Scientist: The target is an RNA-binding protein from Cytophagales.

Its sequence: MEKFTLQKDEDFIQLNDLMKVLNWVGSGGEAKQIILSEQVTVNGSIEMRVRRKLHSGDKVQWGDLSAEIS

The starting minibinder: SVEEMKRELRELIARRAREYPGVMKSFLKYLRPVANAKSEAERMRRNKRLNKFIDGLPERLREEFEQFLDHFMGDDLVAYLEYYIREAEKARQ

Folding the sequences together gives this model.
């Protein structure tokens, strides 16, 4: 499981942005397609909101890839 | 279906452009720089301004605008906003 640390003074990162920053995908379009296809979970539940705000403590999973926000 | 949902969202854009032209113009103002960003870092900085605008809207509009952003590519959404804002202006003349 990767750990992603929010920038100082940032309260969240968007799900699509996280996937790009972690290099899970090559583009925002790829992230969107994957998320809308019900392939991503946040805290164990399928998430379809492309711009879902992820806060400290949230856990994201896509197949064998996973990350925790800190 | 996806086609029906997208059609409904476009119709909603058209309706909001008639009802709230100022709000829709502001949405376009903050969206266009995000869509036109030349780097990911620039896009993310500009996206913060767009998010602040969205977060300041009444709940119903905020939810609708998030749906627009989730389901359309940025260039497509800019084009829909430009078109429907212009059509709404023509209808008032």
């Amino acid at each position: 499981m990767e750990k992603f640390t929010l920038q100082k003074d940032e309260d969240f990162i968007q799900l699509n942005d996280l996937m790009k920053v972690l290099n899970w995908v090559g583009s925002g379009g790829e992230a969107k397609q994957i998320i809308l296809s019900e392939q991503v979970t946040v805290n164990g539940s399928i998430e379809m909101r492309v711009r879902r705000k992820l806060h400290s403590g949230d856990k994201v999973q896509w197949g064998d890839l996973s990350a925790e926000i800190s | 279906s996806v086609e029906e949902m997208k059609r409904e969202l476009r119709e909603l854009i058209a309706r909001r452009a008639r009802e709230y032209p100022g709000v829709m113009k502001s949405f376009l103002k903050y969206l266009r720089p995000v869509a036109n960003a030349k780097s990911e870092a620039e896009r993310m900085r500009r996206n913060k301004r767009l998010n602040k605008f969205i977060d300041g809207l009444p709940e119903r509009l905020r939810e609708e605008f998030e749906q627009f952003l989730d389901h359309f590519m940025g260039d497509d959404l800019v084009a829909y906003l430009e078109y429907y804002i212009r059509e709404a202006e023509k209808a008032r003349q």

Colleague: All structures and binding outcomes here are predicted from modelled interfaces, not measured.

Scientist: The first round changes the binder by R43E, M44N and M73E. Arg43 forms a salt bridge with target Asp17 near Lys20, Met44 rests against that aspartate, and Met73 grazes target Gly29 and Lys32. Is the binder improved?

Colleague: It appears not; predicted binding worsens, and no reliable pose emerges. Glu43 would face Asp17 with a like charge, a plausible cause, though the three changes can't be separated.

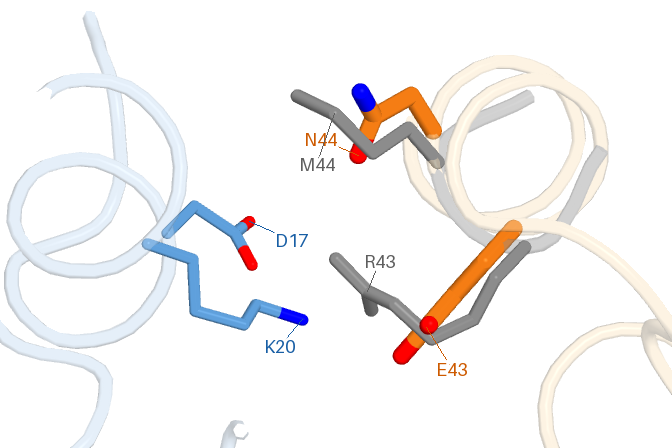
R43E and M44N by target Asp17 and Lys20, with old side chains gray, new ones orange and target residues blue. The close-ups each come from a single predicted structure, whose polar contacts are dashed; a bond that most other predictions lack is treated as absent in the text.

Scientist: Binder Lys6, in helix 1, has no steady target contact. True or false: K6R would boost affinity.

Colleague: False; predicted affinity stays about level. Arginine keeps the charge and finds no lasting partner either.

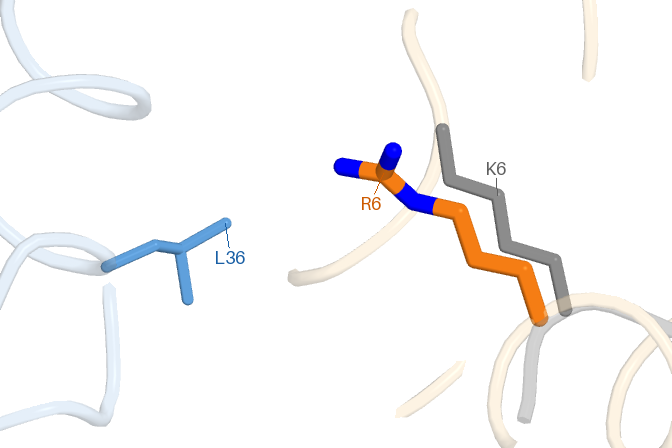
K6R with target Leu36.

Scientist: Next come M5E, N47E and N51E. Binder Met5 lacks a stable contact, while Asn47 and Asn51, in helix 3, both hydrogen-bond to target Gln14 and Arg51. Better, worse or tie?

Colleague: Worse, by prediction, with no dependable pose. An asparagine side chain both donates and accepts hydrogen bonds, whereas glutamate is longer and only accepts, so it may fit this network poorly.

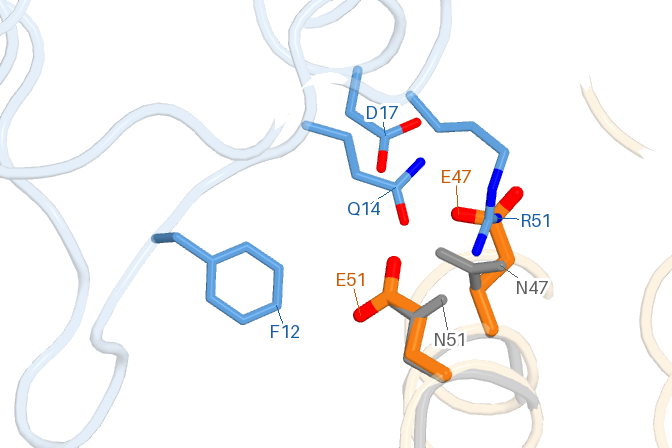
N47E and N51E overlaid on the earlier pose, by target Gln14 and Arg51.

Scientist: Do R18K, N47E and N51D make the association less stable? Binder Arg18 holds nothing on the target, and the asparagines are those same partners of Gln14 and Arg51.

Colleague: Yes, it is predicted to be less stable, and the pose is uncertain. Aspartate preserves asparagine's size, hinting that added negative charge or lost donors matter more than length alone.

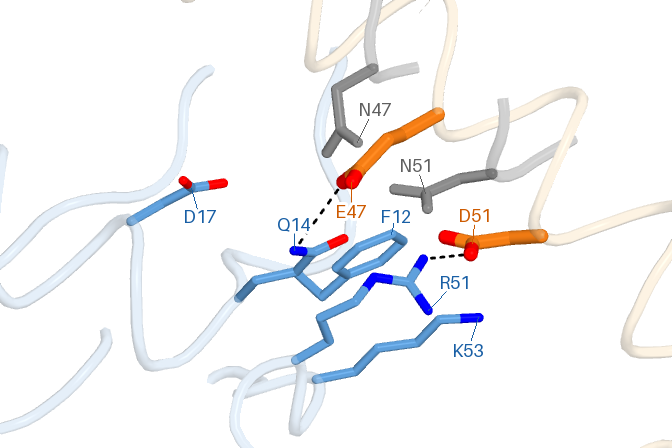
N47E and N51D near target Gln14, Asp17 and Arg51.

Scientist: Would M5K, M44R and H71Y disrupt binding? On the binder, Met5 has no regular partner, Met44 lies against target Asp17, and His71, in helix 4, against target Leu36.

Colleague: No, they greatly enhance predicted binding, and this becomes the incumbent, the design later changes build on. Arg44 forms a salt bridge with target Glu10, Tyr71 keeps the Leu36 contact, and Lys5 stays unengaged. Binder Asp70 also gains packing against target Arg49. The new charge pair and a larger ring beside leucine could both help, but neither is tested alone.

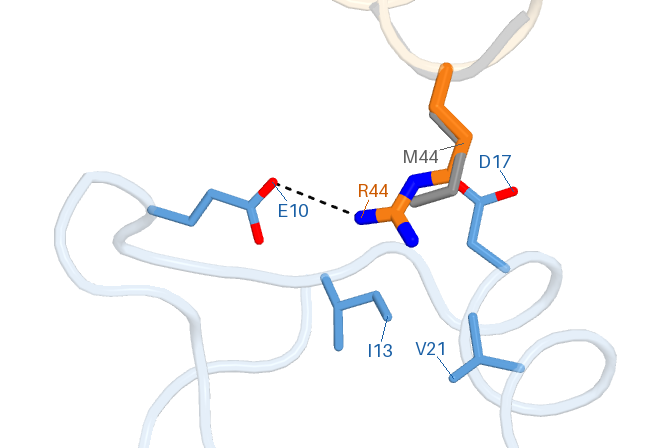
M44R with target Glu10 and Asp17.

Scientist: Comment on E40R, R44K and D70P. Binder Glu40 pairs with target Lys20 near Asp17, and Arg44 with Glu10. Binder Asp70 nestles against target Arg49 and Val50 and hydrogen-bonds to the backbone of Val50 and Arg51.

Colleague: They strongly disfavour predicted binding, leaving no credible pose. Arg40 may repel Lys20, lysine may not reach Glu10, and proline loses Asp70's carboxylate while probably straining helix 4.

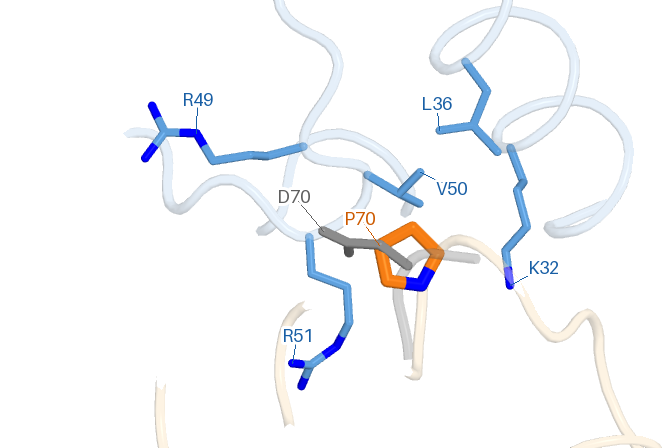
D70P overlaid on the earlier pose, by target Arg49, Val50 and Arg51.

Scientist: Binder Glu66, in helix 4, makes a salt bridge with target Arg51. Is the design improved by E66P?

Colleague: It appears not; predicted binding worsens sharply. Pro66 only brushes Arg51. This lone change shows the position matters, though the cost could come from the lost charge, a distorted helix or both.

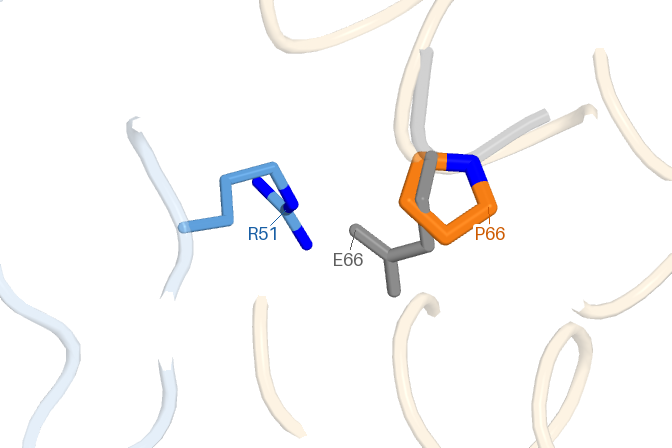
E66P beside target Arg51.

Scientist: True or false: R43E, N51Y and E66Y would raise affinity. Binder Arg43 pairs with target Asp17, Asn51 bonds to target Gln14 and Arg51, and Glu66 pairs with that arginine.

Colleague: False; predicted affinity falls steeply, without a trustworthy pose. Both salt bridges are forfeited, and the bulky tyrosines may crowd Arg51.

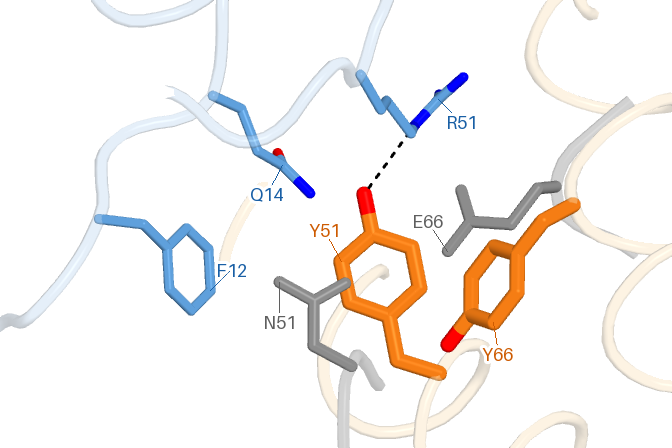
N51Y and E66Y around target Gln14 and Arg51.

Scientist: Tag E8R as better, worse or tie. Binder Glu8, in helix 1, has no consistent target contact.

Colleague: A predicted tie. Arg8 has none either, so the charge reversal is probably too remote to matter.

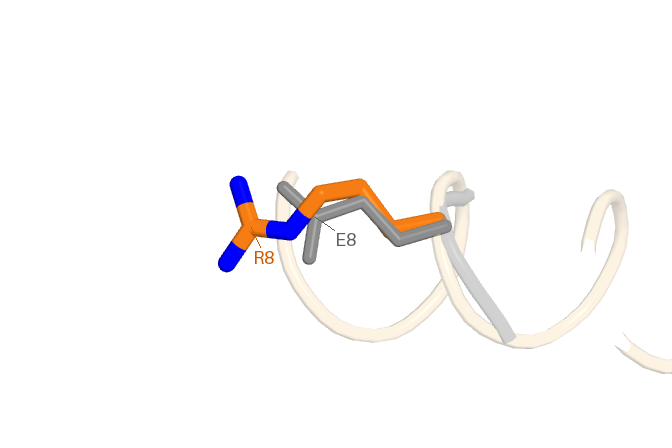
E8R, with no target residue near enough to draw.

Scientist: Does K6R, now made on the incumbent, destabilize the association? Binder Lys6 still lacks a steady partner.

Colleague: No, predicted stability is about the same. Arg6 just skims target Leu36, apparently too lightly to count.

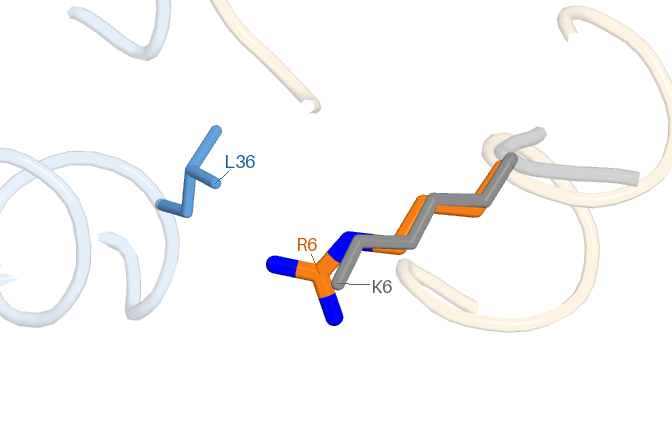
K6R near target Leu36.

Scientist: Would R18K, F65L and V78I disrupt binding? Binder Arg18, Phe65 and Val78 sit in helices 1, 4 and 5, none regularly touching the target.

Colleague: No, they enhance predicted binding, giving a new incumbent. The replacements don't engage the target either, so contacts can't explain the gain. Subtler packing within the binder is one possibility.

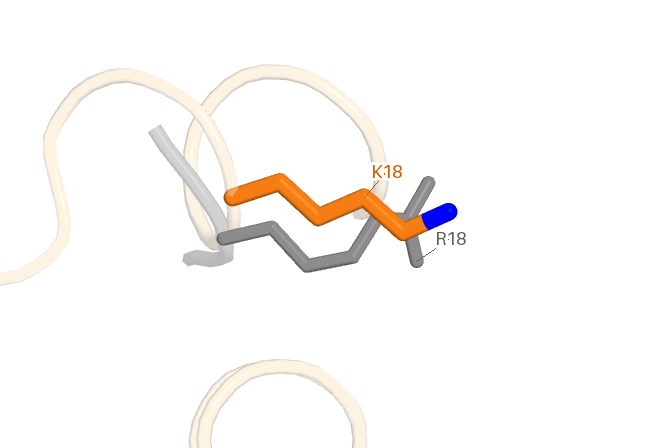
R18K, with no target residue close enough to show.

Scientist: What about E40W, E66Y and L69E? Binder Glu40 and Glu66 pair with target Lys20 and Arg51. Binder Leu69 leans on Arg51 and bonds through its backbone to target Lys32.

Colleague: They heavily disfavour binding in the prediction, and no clear pose remains. Aromatic rings can't replace the salt bridges, and glutamate likely packs less well than leucine.

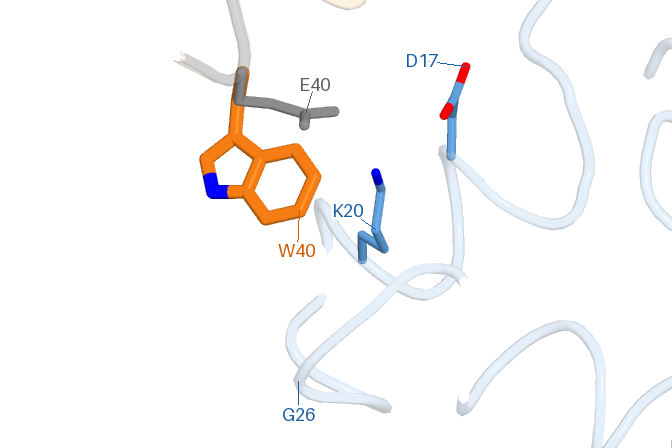
E40W overlaid on the earlier pose, by target Asp17 and Lys20.

Scientist: Is the binder improved by R43Y, Y71I and F72D? Its Arg43 pairs with target Asp17, Tyr71 sits against target Leu36, and the backbone of loop residue Phe72 bonds to target Lys32.

Colleague: It appears not; predicted binding is far worse. Tyr43 touches and hydrogen-bonds to Asp17, but without a charge pair. Ile71 loses Leu36, while Asp72 lies against Lys32 and Leu36. Binder Glu40 is no longer near Asp17, and the Glu66 salt bridge and Leu69 backbone bond vanish, suggesting that the whole interface shifts.

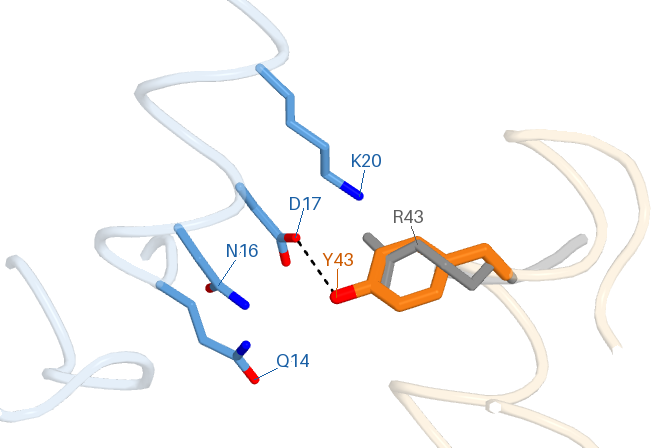
R43Y with target Asp17 and Lys20.

Scientist: True or false: R60M would boost affinity. Binder Arg60, in helix 4, makes no lasting target contact.

Colleague: True, predicted affinity goes up, and this becomes the incumbent. Met60 makes none either, so the gain belongs to this change but the contacts don't account for it.

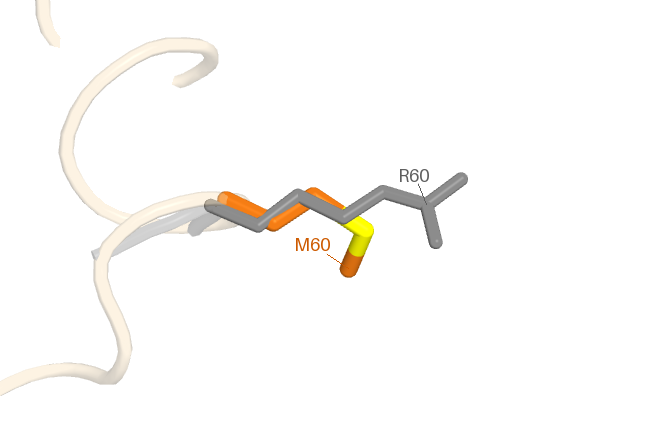
R60M, with no target residue within drawing range.

Scientist: Better, worse or tie for R43F, I54H and F72W? Binder Arg43 pairs with target Asp17, Ile54 grazes target Arg51, and Phe72's backbone bonds to target Lys32.

Colleague: Much worse, as predicted, with no convincing pose. Phenylalanine offers Asp17 neither charge nor a hydrogen bond, though the other changes may contribute.

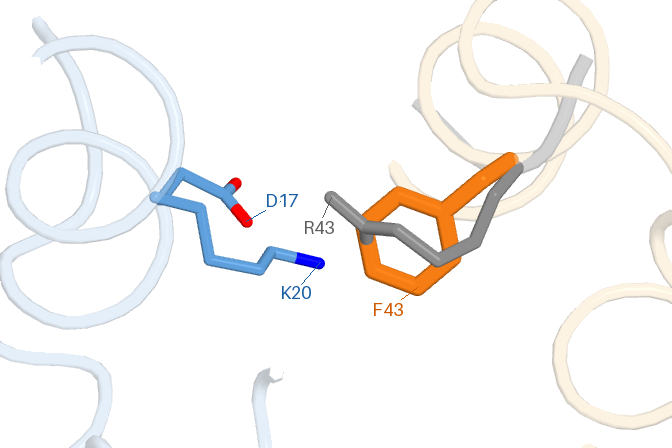
R43F overlaid on the earlier pose, by target Asp17 and Lys20.

Scientist: Do L69E, Y71D and F72Q make the complex less stable? Binder Leu69 and Tyr71 rest on target Arg51 and Leu36, and the backbones of Leu69 and Phe72 bond to target Lys32.

Colleague: Yes, far less stable by prediction, and the pose is unresolved. Making this stretch polar probably removes hydrophobic packing and unsettles the backbone that meets Lys32.

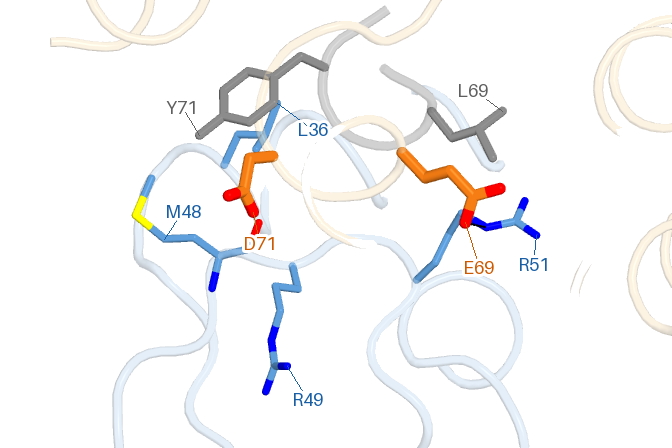
L69E and Y71D near target Leu36 and Arg51.

Scientist: Would N47A, L69I and M73F disrupt binding? Binder Asn47 bonds to target Gln14 and Arg51, Leu69 contacts Arg51 and Lys32, and Met73 now packs against target Gly29.

Colleague: Yes, predicted binding is severely disrupted, with no reliable placement. Alanine can't make Asn47's side-chain bonds, and branched isoleucine or rigid phenylalanine may fit poorly despite being hydrophobic.

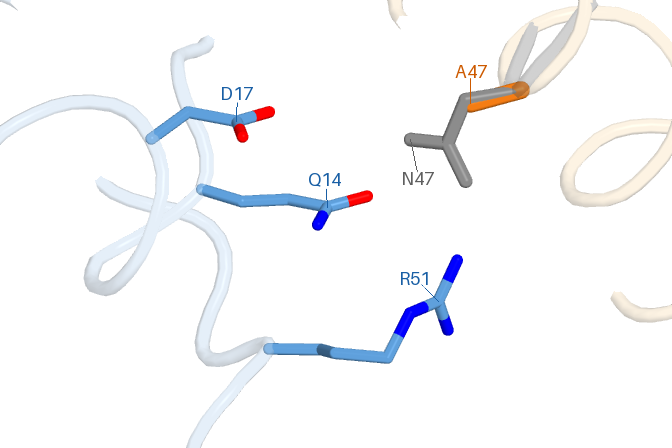
N47A overlaid on the earlier pose, by target Gln14 and Arg51.

Scientist: Comment on D55T, E66R and L69A. Binder Asp55 and Glu66 form salt bridges with target Lys53 and Arg51, while Leu69 touches Arg51 and Lys32.

Colleague: They strongly disfavour predicted binding, and the pose is in doubt. This positive patch loses acidic partners and leucine's cover, and Arg66 would likely repel it.

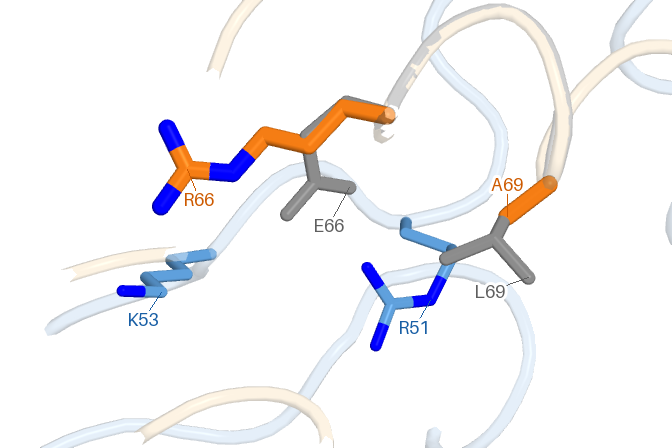
L69A and E66R overlaid on the earlier pose, by target Arg51 and Lys53.

Scientist: Is the binder improved by N51E, E66R and D70A? Its Asn51 and Glu66 hold target Arg51, the former also Gln14, and Asp70 grips the target's Arg49 to Arg51 loop.

Colleague: It appears not; predicted binding drops greatly, with no settled pose. All three alter partners of Arg51, and the acid added at 51 apparently can't make up for those removed.

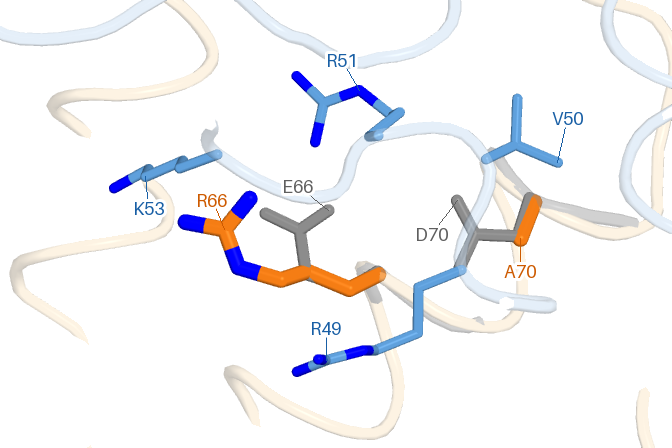
D70A and E66R overlaid on the earlier pose, by target Arg49, Val50 and Arg51.

Scientist: Which design comes out best, and what does this target want?

Colleague: The best carries M5K, R18K, M44R, R60M, F65L, H71Y and V78I. It is predicted to bind far better than the start, with a confidently modelled interface.

Its sequence: SVEEKKRELRELIARRAKEYPGVMKSFLKYLRPVANAKSEAERRRRNKRLNKFIDGLPEMLREELEQFLDYFMGDDLIAYLEYYIREAEKARQ

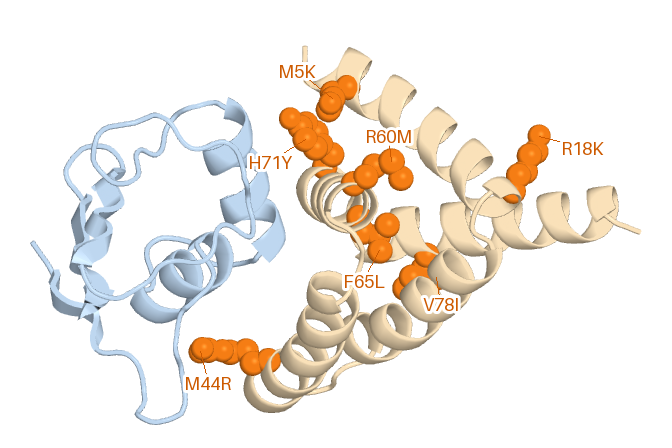
The final complex, target pale blue and binder pale orange, with side chains that differ from the start as orange spheres.

Colleague: The predictions favour surrounding target Arg51 with neutral amides at binder positions 47 and 51, which also bond to Gln14, an acid at 66, leucine at 69 and aspartate at 70 against the loop backbone. They favour matched charges along helix 3: binder Glu40, Arg43, Arg44, Lys48 and Asp55 meet target Lys20, Asp17, Glu10, Asp9 and Lys53, respectively. Further along, they favour an aromatic at 71 on target Leu36, the backbones of 69 and 72 bonded to Lys32, and Met73 against Gly29.

They disfavour reversing those charges, swapping the asparagines for acids, trading salt bridges for aromatics, putting proline in helix 4 and making the hydrophobic contacts polar. Most of that evidence comes from combined changes, so individual preferences remain inferences. Positions away from the interface, such as 60, can also improve predicted binding.